Designing a minibinder against a terminase small subunit

This site asks one small protein to satisfy two kinds of chemistry. A target helix displays leucine, methionine and isoleucine side chains that invite burial, but they lie among arginines and glutamates, and a nearby loop exposes polar backbone. A binder has to cover the greasy surface while leaving those polar groups either a partner or access to water.

The target is the terminase small subunit of Frigoriglobus tundricola, or possibly one domain of it: MALNSRQLRFIAAYLQGLREGTPCATTAYLSAGYRASRESAHASASRLLASEPVQQLVRPAAQAIEAARLQQVRGLEAMRDQIMEQYGSAPVHTE

The starting design is a 73-residue minibinder made of two helices joined by a loop: SKEEKEAKLKEIQRLNRQAEKQYREVKRAAKRFTGPDGPTPEDAAKLLRKIEEALEIQRELRRARREFMKLLA

Structure prediction before any mutation:
């Protein structure tokens, strides 16, 4: 199950798109150096992305990217709670 | 459609950049709470507003990604 250098370039390009919020298998396929028309590259890129050797690397990395985003949300919520506990917000009088 | 997919991708890209920017701004503002004078209630309120704005962008980003997955289905 060894990945060649072109497949590794595909994975890196796909994950970079994922970090930027715009993953695109076709773009990653062409940027990795595969010679294909954009139309035929769509099908080939989808097949390569779905392949088990590629998914063994992409899936954990994609999960790590998503987990980092969740940690940002959790960190923001914890910071808000800490400020509220220590400083509070001024009560607003309501009728 | 291809136009709807492309528009949604651009929206996600913008929201992702904004989410990262706002997260950095919150962290920078929070460091000011360690100053020698400490935070005023006004400073604490400003930080809380920044945190709420950052959380709102995170919710918008999550929603935009969910809508994009619907376009792929």

All structures and changes in binding described here come from computation, and none has been measured.

The first candidate is L61W+R65K, on the binder's second helix. Leu61 has no steady partner, while Arg65 forms a salt bridge with target Glu66 but lies near the like charge of target Arg69. The result is expected to be a stronger binder and becomes the working design. Trp61 lies against target Glu20, Gly21 and Arg69 and hydrogen-bonds to the backbone of that glutamate, and Lys65 rests on target Gly21. The binder's own Glu20 and Gln58 now engage target Arg69, and binder Arg62 takes over the bridge to Glu66. Both the added burial and the relief of repulsion could contribute.

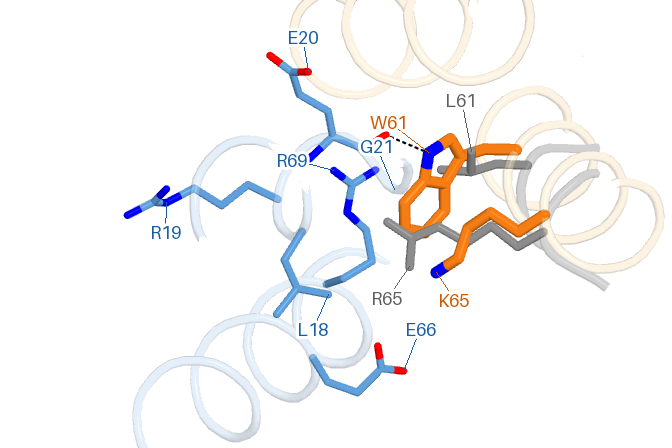
L61W+R65K near target Glu20, Gly21, Glu66 and Arg69, with old side chains in gray, new ones in orange and target residues in blue. In every panel, a dashed line is a polar contact in that particular model; the discussion ignores those that don't recur across predictions.

Next comes A19E+P39L+E52F. Binder Ala19 and Glu52 only graze target Arg69 and Arg80, respectively, and Pro39 in the binder's loop rests on target Tyr87. Weaker binding is expected, so the working design stays. Glu19 gains a salt bridge to Arg69, the Leu39 backbone hydrogen-bonds to Tyr87, and Phe52 leans on Arg80. However, binder Glu20 loses target Arg69 and Gln72, and binder Leu55 loses Arg80, so the new contacts may simply displace existing ones.

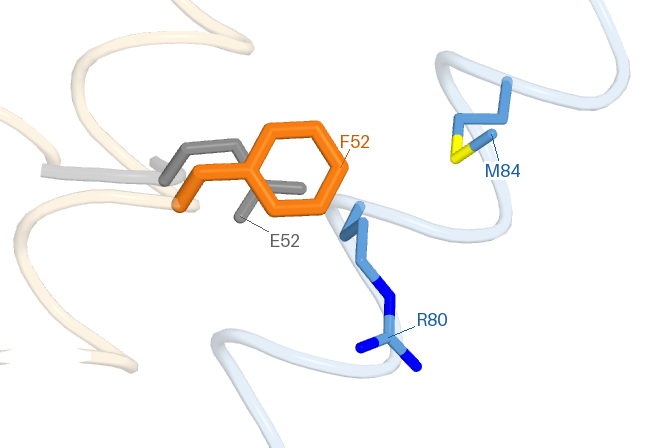
E52F beside target Arg80 and Met84.

L48W+L55I alters two leucines of the second helix: Leu48 touches target Arg80 and Met84, and Leu55 touches target Leu76, Glu77 and Arg80. This candidate is expected to be a weaker binder and is set aside. Trp48 extends its reach to target Ile83, Ala90 and Pro91, but Ile55 misses Arg80, and binder Glu20 loses its hydrogen bond to target Gln72. Either the bulky indole or the beta-branched isoleucine may disturb how the helices fit together.

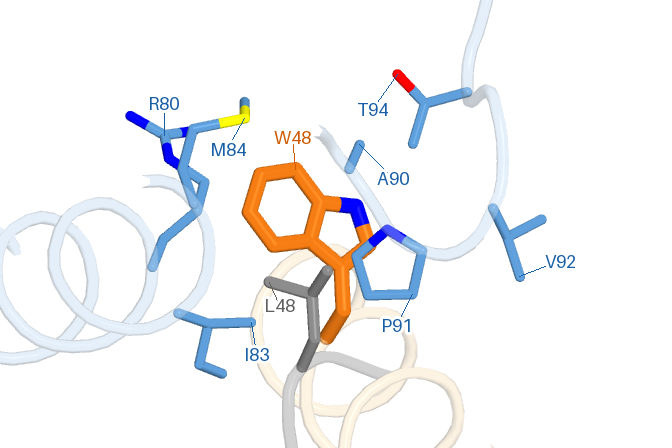
L48W among target Arg80, Ile83, Met84, Ala90 and Pro91.

In Q13M+K27R, on the first helix, the outgoing Gln13 sits against target Thr22 and Lys27 has no lasting contact. The prediction is for weaker binding, and neither substitution is kept. Met13 still meets Thr22 and Arg27 stays free, but binder Ile12 slips off Thr22, and the hydrogen bonds from binder Gln58 to target Arg69 and from Trp61 to the target backbone disappear. Methionine may be a poor match for this polar edge.

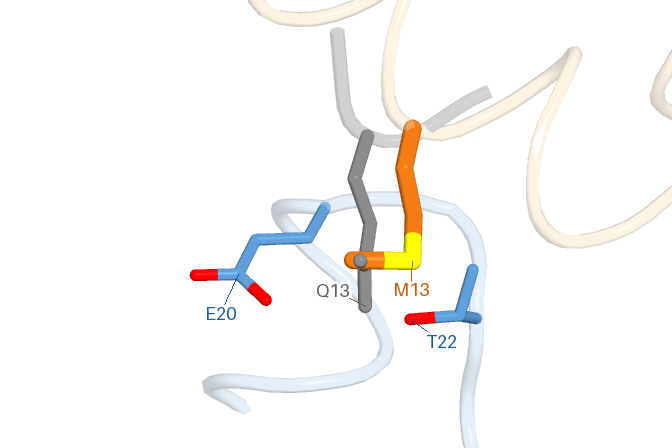
Q13M next to target Glu20 and Thr22.

W61L+L72V removes the tryptophan that lies on target Glu20, Gly21 and Arg69, and shortens binder Leu72, which has no steady contact. Expected binding is about the same, and the working design stands. Leu61 touches only Arg69, and Val72 remains free. Binder Gln58 and Arg62 lose their links to target Arg69 and Glu66, while binder Asn16 gains a hydrogen bond to the backbone of target Arg19, perhaps in compensation. The earlier gain therefore cannot be assigned to tryptophan alone.

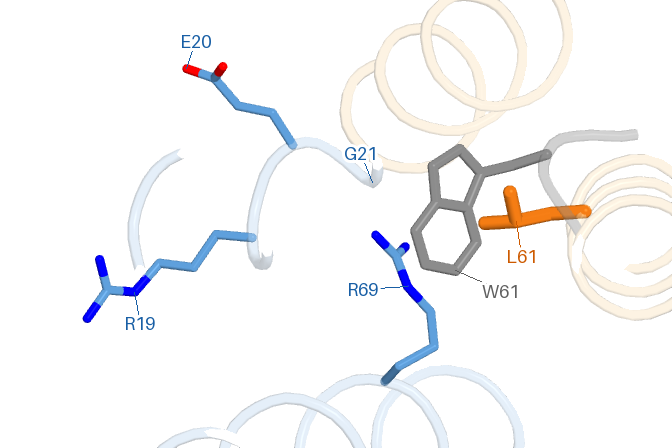
W61L with target Arg19, Glu20, Gly21 and Arg69.

K2R+I12T changes binder Lys2, which makes no regular contact, and Ile12, which covers Gly21 and Thr22 in the target loop. This is expected to be a far stronger binder, and it becomes the working design. Thr12 covers the same residues, and Arg2 has no steady partner. Binder Gln13 now hydrogen-bonds to target Glu20 and binder Phe68 meets Thr22, although binder Glu20 and Arg62 give up their polar contacts. A smaller, more polar residue at position 12 may let the binder settle around the loop, but the contacts hardly explain so large a gain, and Arg2 may share the credit.

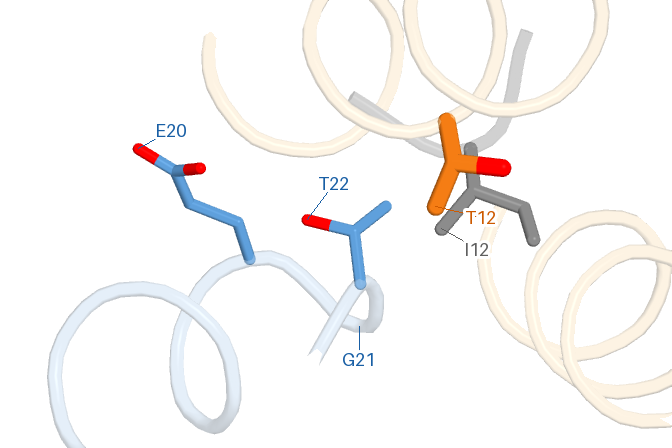
I12T facing target Glu20, Gly21 and Thr22.

W61L+F68Y replaces Trp61, with its bond to the target Glu20 backbone, and adds a hydroxyl to Phe68, which rests on target Thr22. The pair is expected to weaken binding and is dropped. Tyr68 keeps that contact, but Leu61 has no steady hold on the target, and binder Lys65 ends up near the positive charge of target Arg69. The indole may matter more in this background, though the tyrosine could also carry a cost.

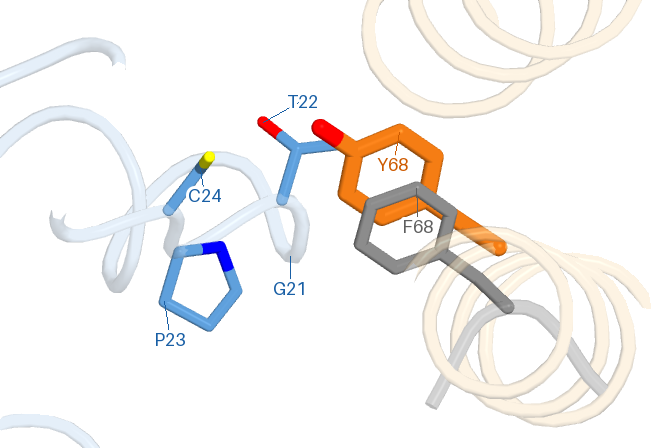
F68Y alongside target Gly21, Thr22, Pro23 and Cys24.

T12H+V26Y+L48F puts rings at three contact positions. Binder Thr12 touches target Gly21 and Thr22, Val26 touches target Leu76 and Met79, and Leu48 touches target Arg80 and Met84. A far weaker binder is expected, and the working design is retained. Each ring keeps the old partners, with His12 adding a hydrogen bond to the Gly21 backbone and Phe48 reaching target Ile83, Ala90 and Pro91. Yet binder Trp61 comes away from target Glu20, and binder Gln58 loses its bond to target Arg69. The combined bulk plausibly shifts the binder out of its seat.

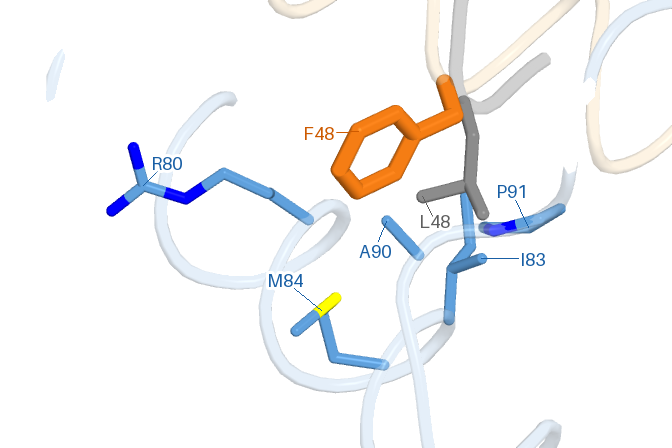
L48F amid target Arg80, Ile83, Met84, Ala90 and Pro91.

L48V+R49M shortens the leucine on target Arg80 and Met84 and replaces its neighbor Arg49, which has no stable contact. Predicted binding is essentially unchanged, and neither is adopted. Val48 touches target Ile83 and Met84. Binder Ala54 and Leu55 lose target Leu76 and Arg80, respectively, while binder Arg62 regains target Glu66. Position 48 seems to tolerate a smaller aliphatic side chain.

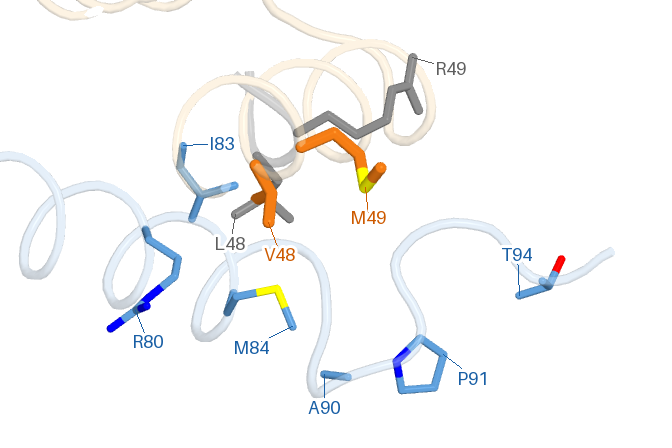
L48V+R49M with target Arg80, Ile83, Met84 and Pro91.

With A44S+F68N, polar residues replace binder Ala44, against target Tyr87, and Phe68, against target Thr22. The candidate is expected to bind about as well as the working design, which stays. Ser44 maintains the Tyr87 contact, whereas Asn68 only brushes the target loop. That suggests the ring at position 68 contributes little at this stage.

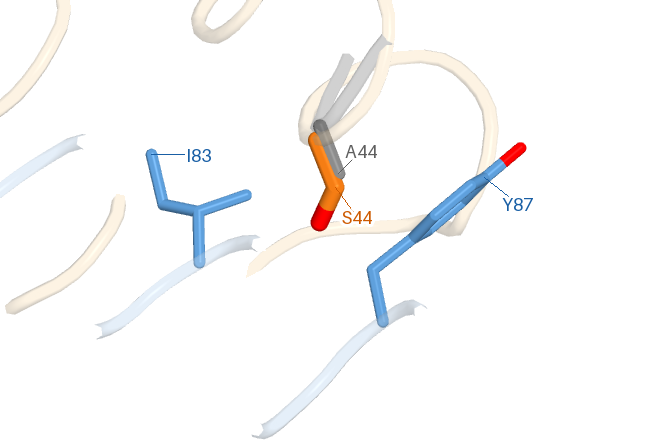
A44S near target Ile83 and Tyr87.

T12V+Q13R acts on binder Thr12, over target Gly21 and Thr22, and Gln13, hydrogen-bonded to target Glu20. Here the expectation is a weaker binder, so both are left behind. Val12 keeps the same neighbors and Arg13 forms a salt bridge with that glutamate, so the contacts offer no clear cause. Valine has nearly the shape of threonine, which makes the missing hydroxyl one possible explanation.

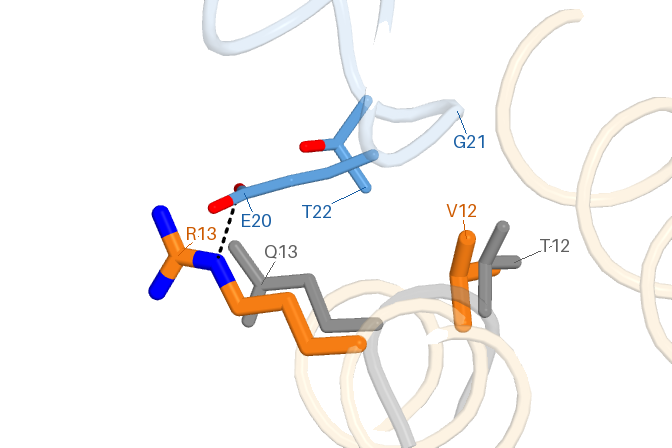
T12V+Q13R opposite target Glu20, Gly21 and Thr22.

K5E+L9A+Q58N spans both binder helices. Lys5 has no steady partner, Leu9 touches target Thr22, and Gln58 hydrogen-bonds to target Arg69 and Gln72 while lying against Val73. This candidate is expected to be a stronger binder and takes over as the working design. Glu5 skims target Cys24 and Arg38, Ala9 still meets Thr22, and Asn58 keeps Arg69 and Val73 but releases Gln72. Binder Arg2 now reaches target Arg38, Gln13 hydrogen-bonds to target Thr22, and Phe68 meets target Pro23. Shorter side chains may allow a closer approach, and the charge reversal may suit Arg38, but their shares cannot be separated.

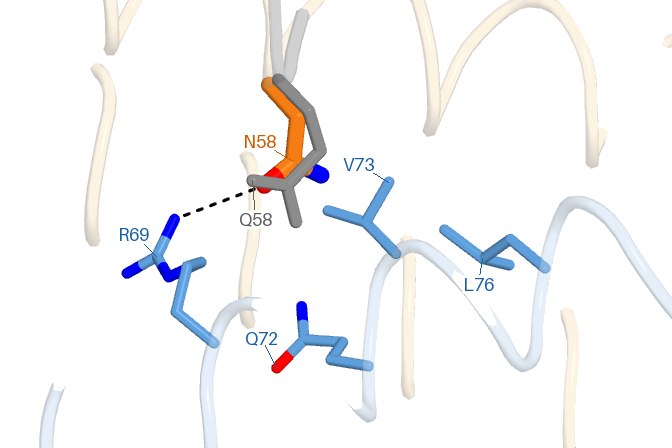
Q58N beside target Arg69, Gln72, Val73 and Leu76.

Q13R+R24D exchanges binder Gln13, now hydrogen-bonded to target Glu20 and Thr22, and Arg24, which has no regular contact. No appreciable change in binding is expected, and the working design holds. Arg13 lies against the glutamate without those hydrogen bonds, and Asp24 finds no partner. The glutamine's bonds appear dispensable, perhaps because water can replace them.

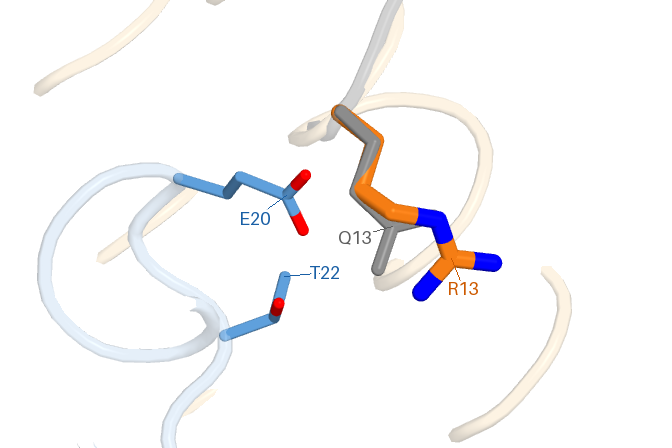
Q13R near target Glu20 and Thr22.

Q13R+P41G couples the same replacement of the hydrogen-bonding glutamine with removal of Pro41, an unengaged residue early in the binder's second helix. Expected binding is again level, and nothing is carried forward. Arg13 rests on target Glu20, and Gly41 just grazes target Pro91. Any flexibility added by glycine seems to matter little.

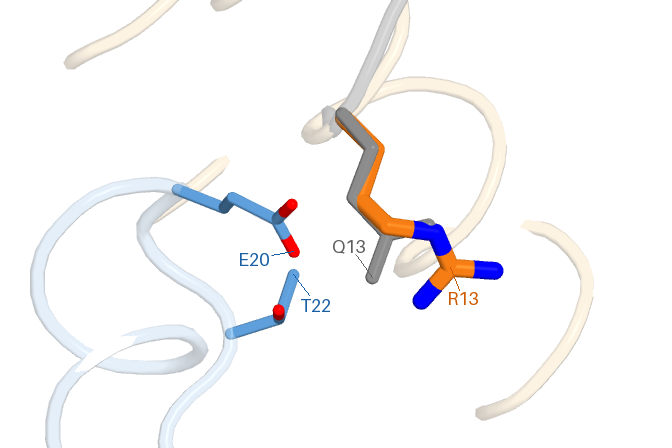
Q13R with target Glu20 and Thr22.

In W61L+F68H, the outgoing Trp61 covers target Glu20, Gly21 and Arg69, and Phe68 covers target Thr22 and Pro23. This one is expected to be a weaker binder and is not kept. His68 hydrogen-bonds to the Pro23 backbone, but Leu61 scarcely reaches Arg69. Despite polar gains elsewhere, binder Gln13 and Asn58 lose their bonds to target Glu20 and Arg69, and binder Lys65 again approaches Arg69. That like-charge pairing accompanies every W61L candidate, including the neutral one, so it is at most part of the reason. The lost indole packing is a likely contributor.

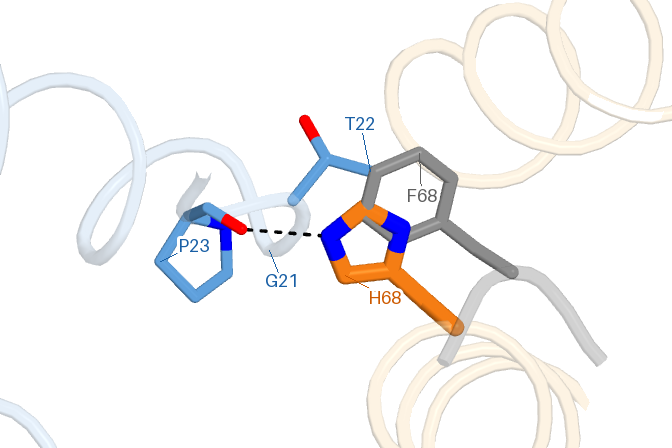
F68H against target Gly21, Thr22 and Pro23.

Q22K+R49K+L72V involves binder Gln22 and Arg49, neither in steady contact, and Leu72, which lightly touches target Pro23 and Cys24. Binding is predicted to be much the same, leaving the working design in place. None of the new side chains engages the target, as befits peripheral positions.

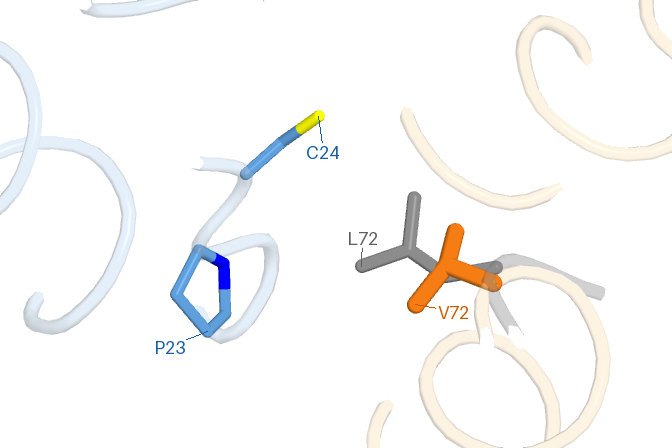
L72V near target Pro23 and Cys24.

Q13R+R49K+E56Q replaces the glutamine bonded to target Glu20 and Thr22, along with the unengaged binder residues Arg49 and Glu56. A comparable binder is expected, and it is not adopted. Arg13 again leans on the glutamate, while Lys49 and Gln56 stay free. The repeated tolerance of Q13R points toward valine as the liability in T12V+Q13R, although that pair was made in an earlier background.

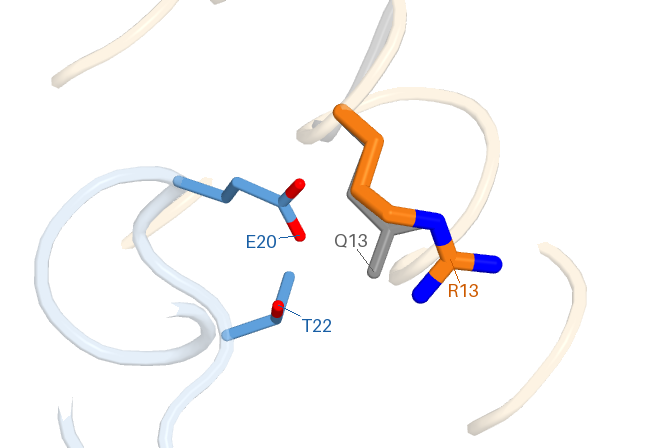
Q13R beside target Glu20 and Thr22.

The best design overall is the one reached with K5E+L9A+Q58N, which differs from the start by K2R+K5E+L9A+I12T+Q58N+L61W+R65K. It is expected to be a far stronger binder than the starting design, and its interface is modelled with confidence.

Its sequence is: SREEEEAKAKETQRLNRQAEKQYREVKRAAKRFTGPDGPTPEDAAKLLRKIEEALEINREWRRAKREFMKLLA

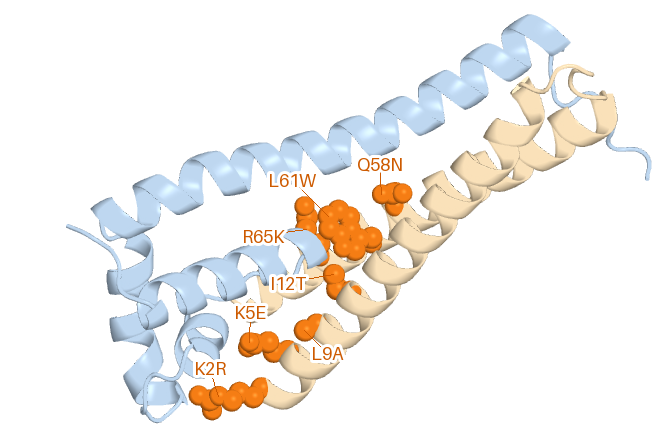
The whole final complex, with the target in pale blue, the binder in pale orange and side chains that differ from the start as orange spheres.

Along the target helix, the predictions favor a hydrophobic face of mostly modest side chains. Binder Tyr23, Val26, Ala30, Leu47, Leu48, Ile51, Ala54 and Leu55 cover the stretch from target Leu76 to Met84, while Pro39 and Ala44 meet target Tyr87. Valine at binder position 48 and serine at 44 appear acceptable. New aromatics at 26, 48 or 52 are best avoided, since every candidate carrying one is expected to bind more weakly, though always with other substitutions present.

Around the target's Glu20 to Pro23 segment and Arg69, the predictions favor small or polar residues beside one large ring: alanine at binder position 9, threonine rather than a nonpolar or bulky residue at 12, asparagine at 58 to hydrogen-bond with Arg69, and tryptophan at 61 to cover the loop and bond to the adjoining backbone, accompanied by lysine at 65. These preferences emerge in combination, alongside Arg2 and Glu5 near target Arg38. Binder position 13 seems to accept glutamine or arginine more readily than methionine. An added salt bridge or a broader patch of contact is no guarantee of stronger predicted binding, particularly when it unseats interactions elsewhere.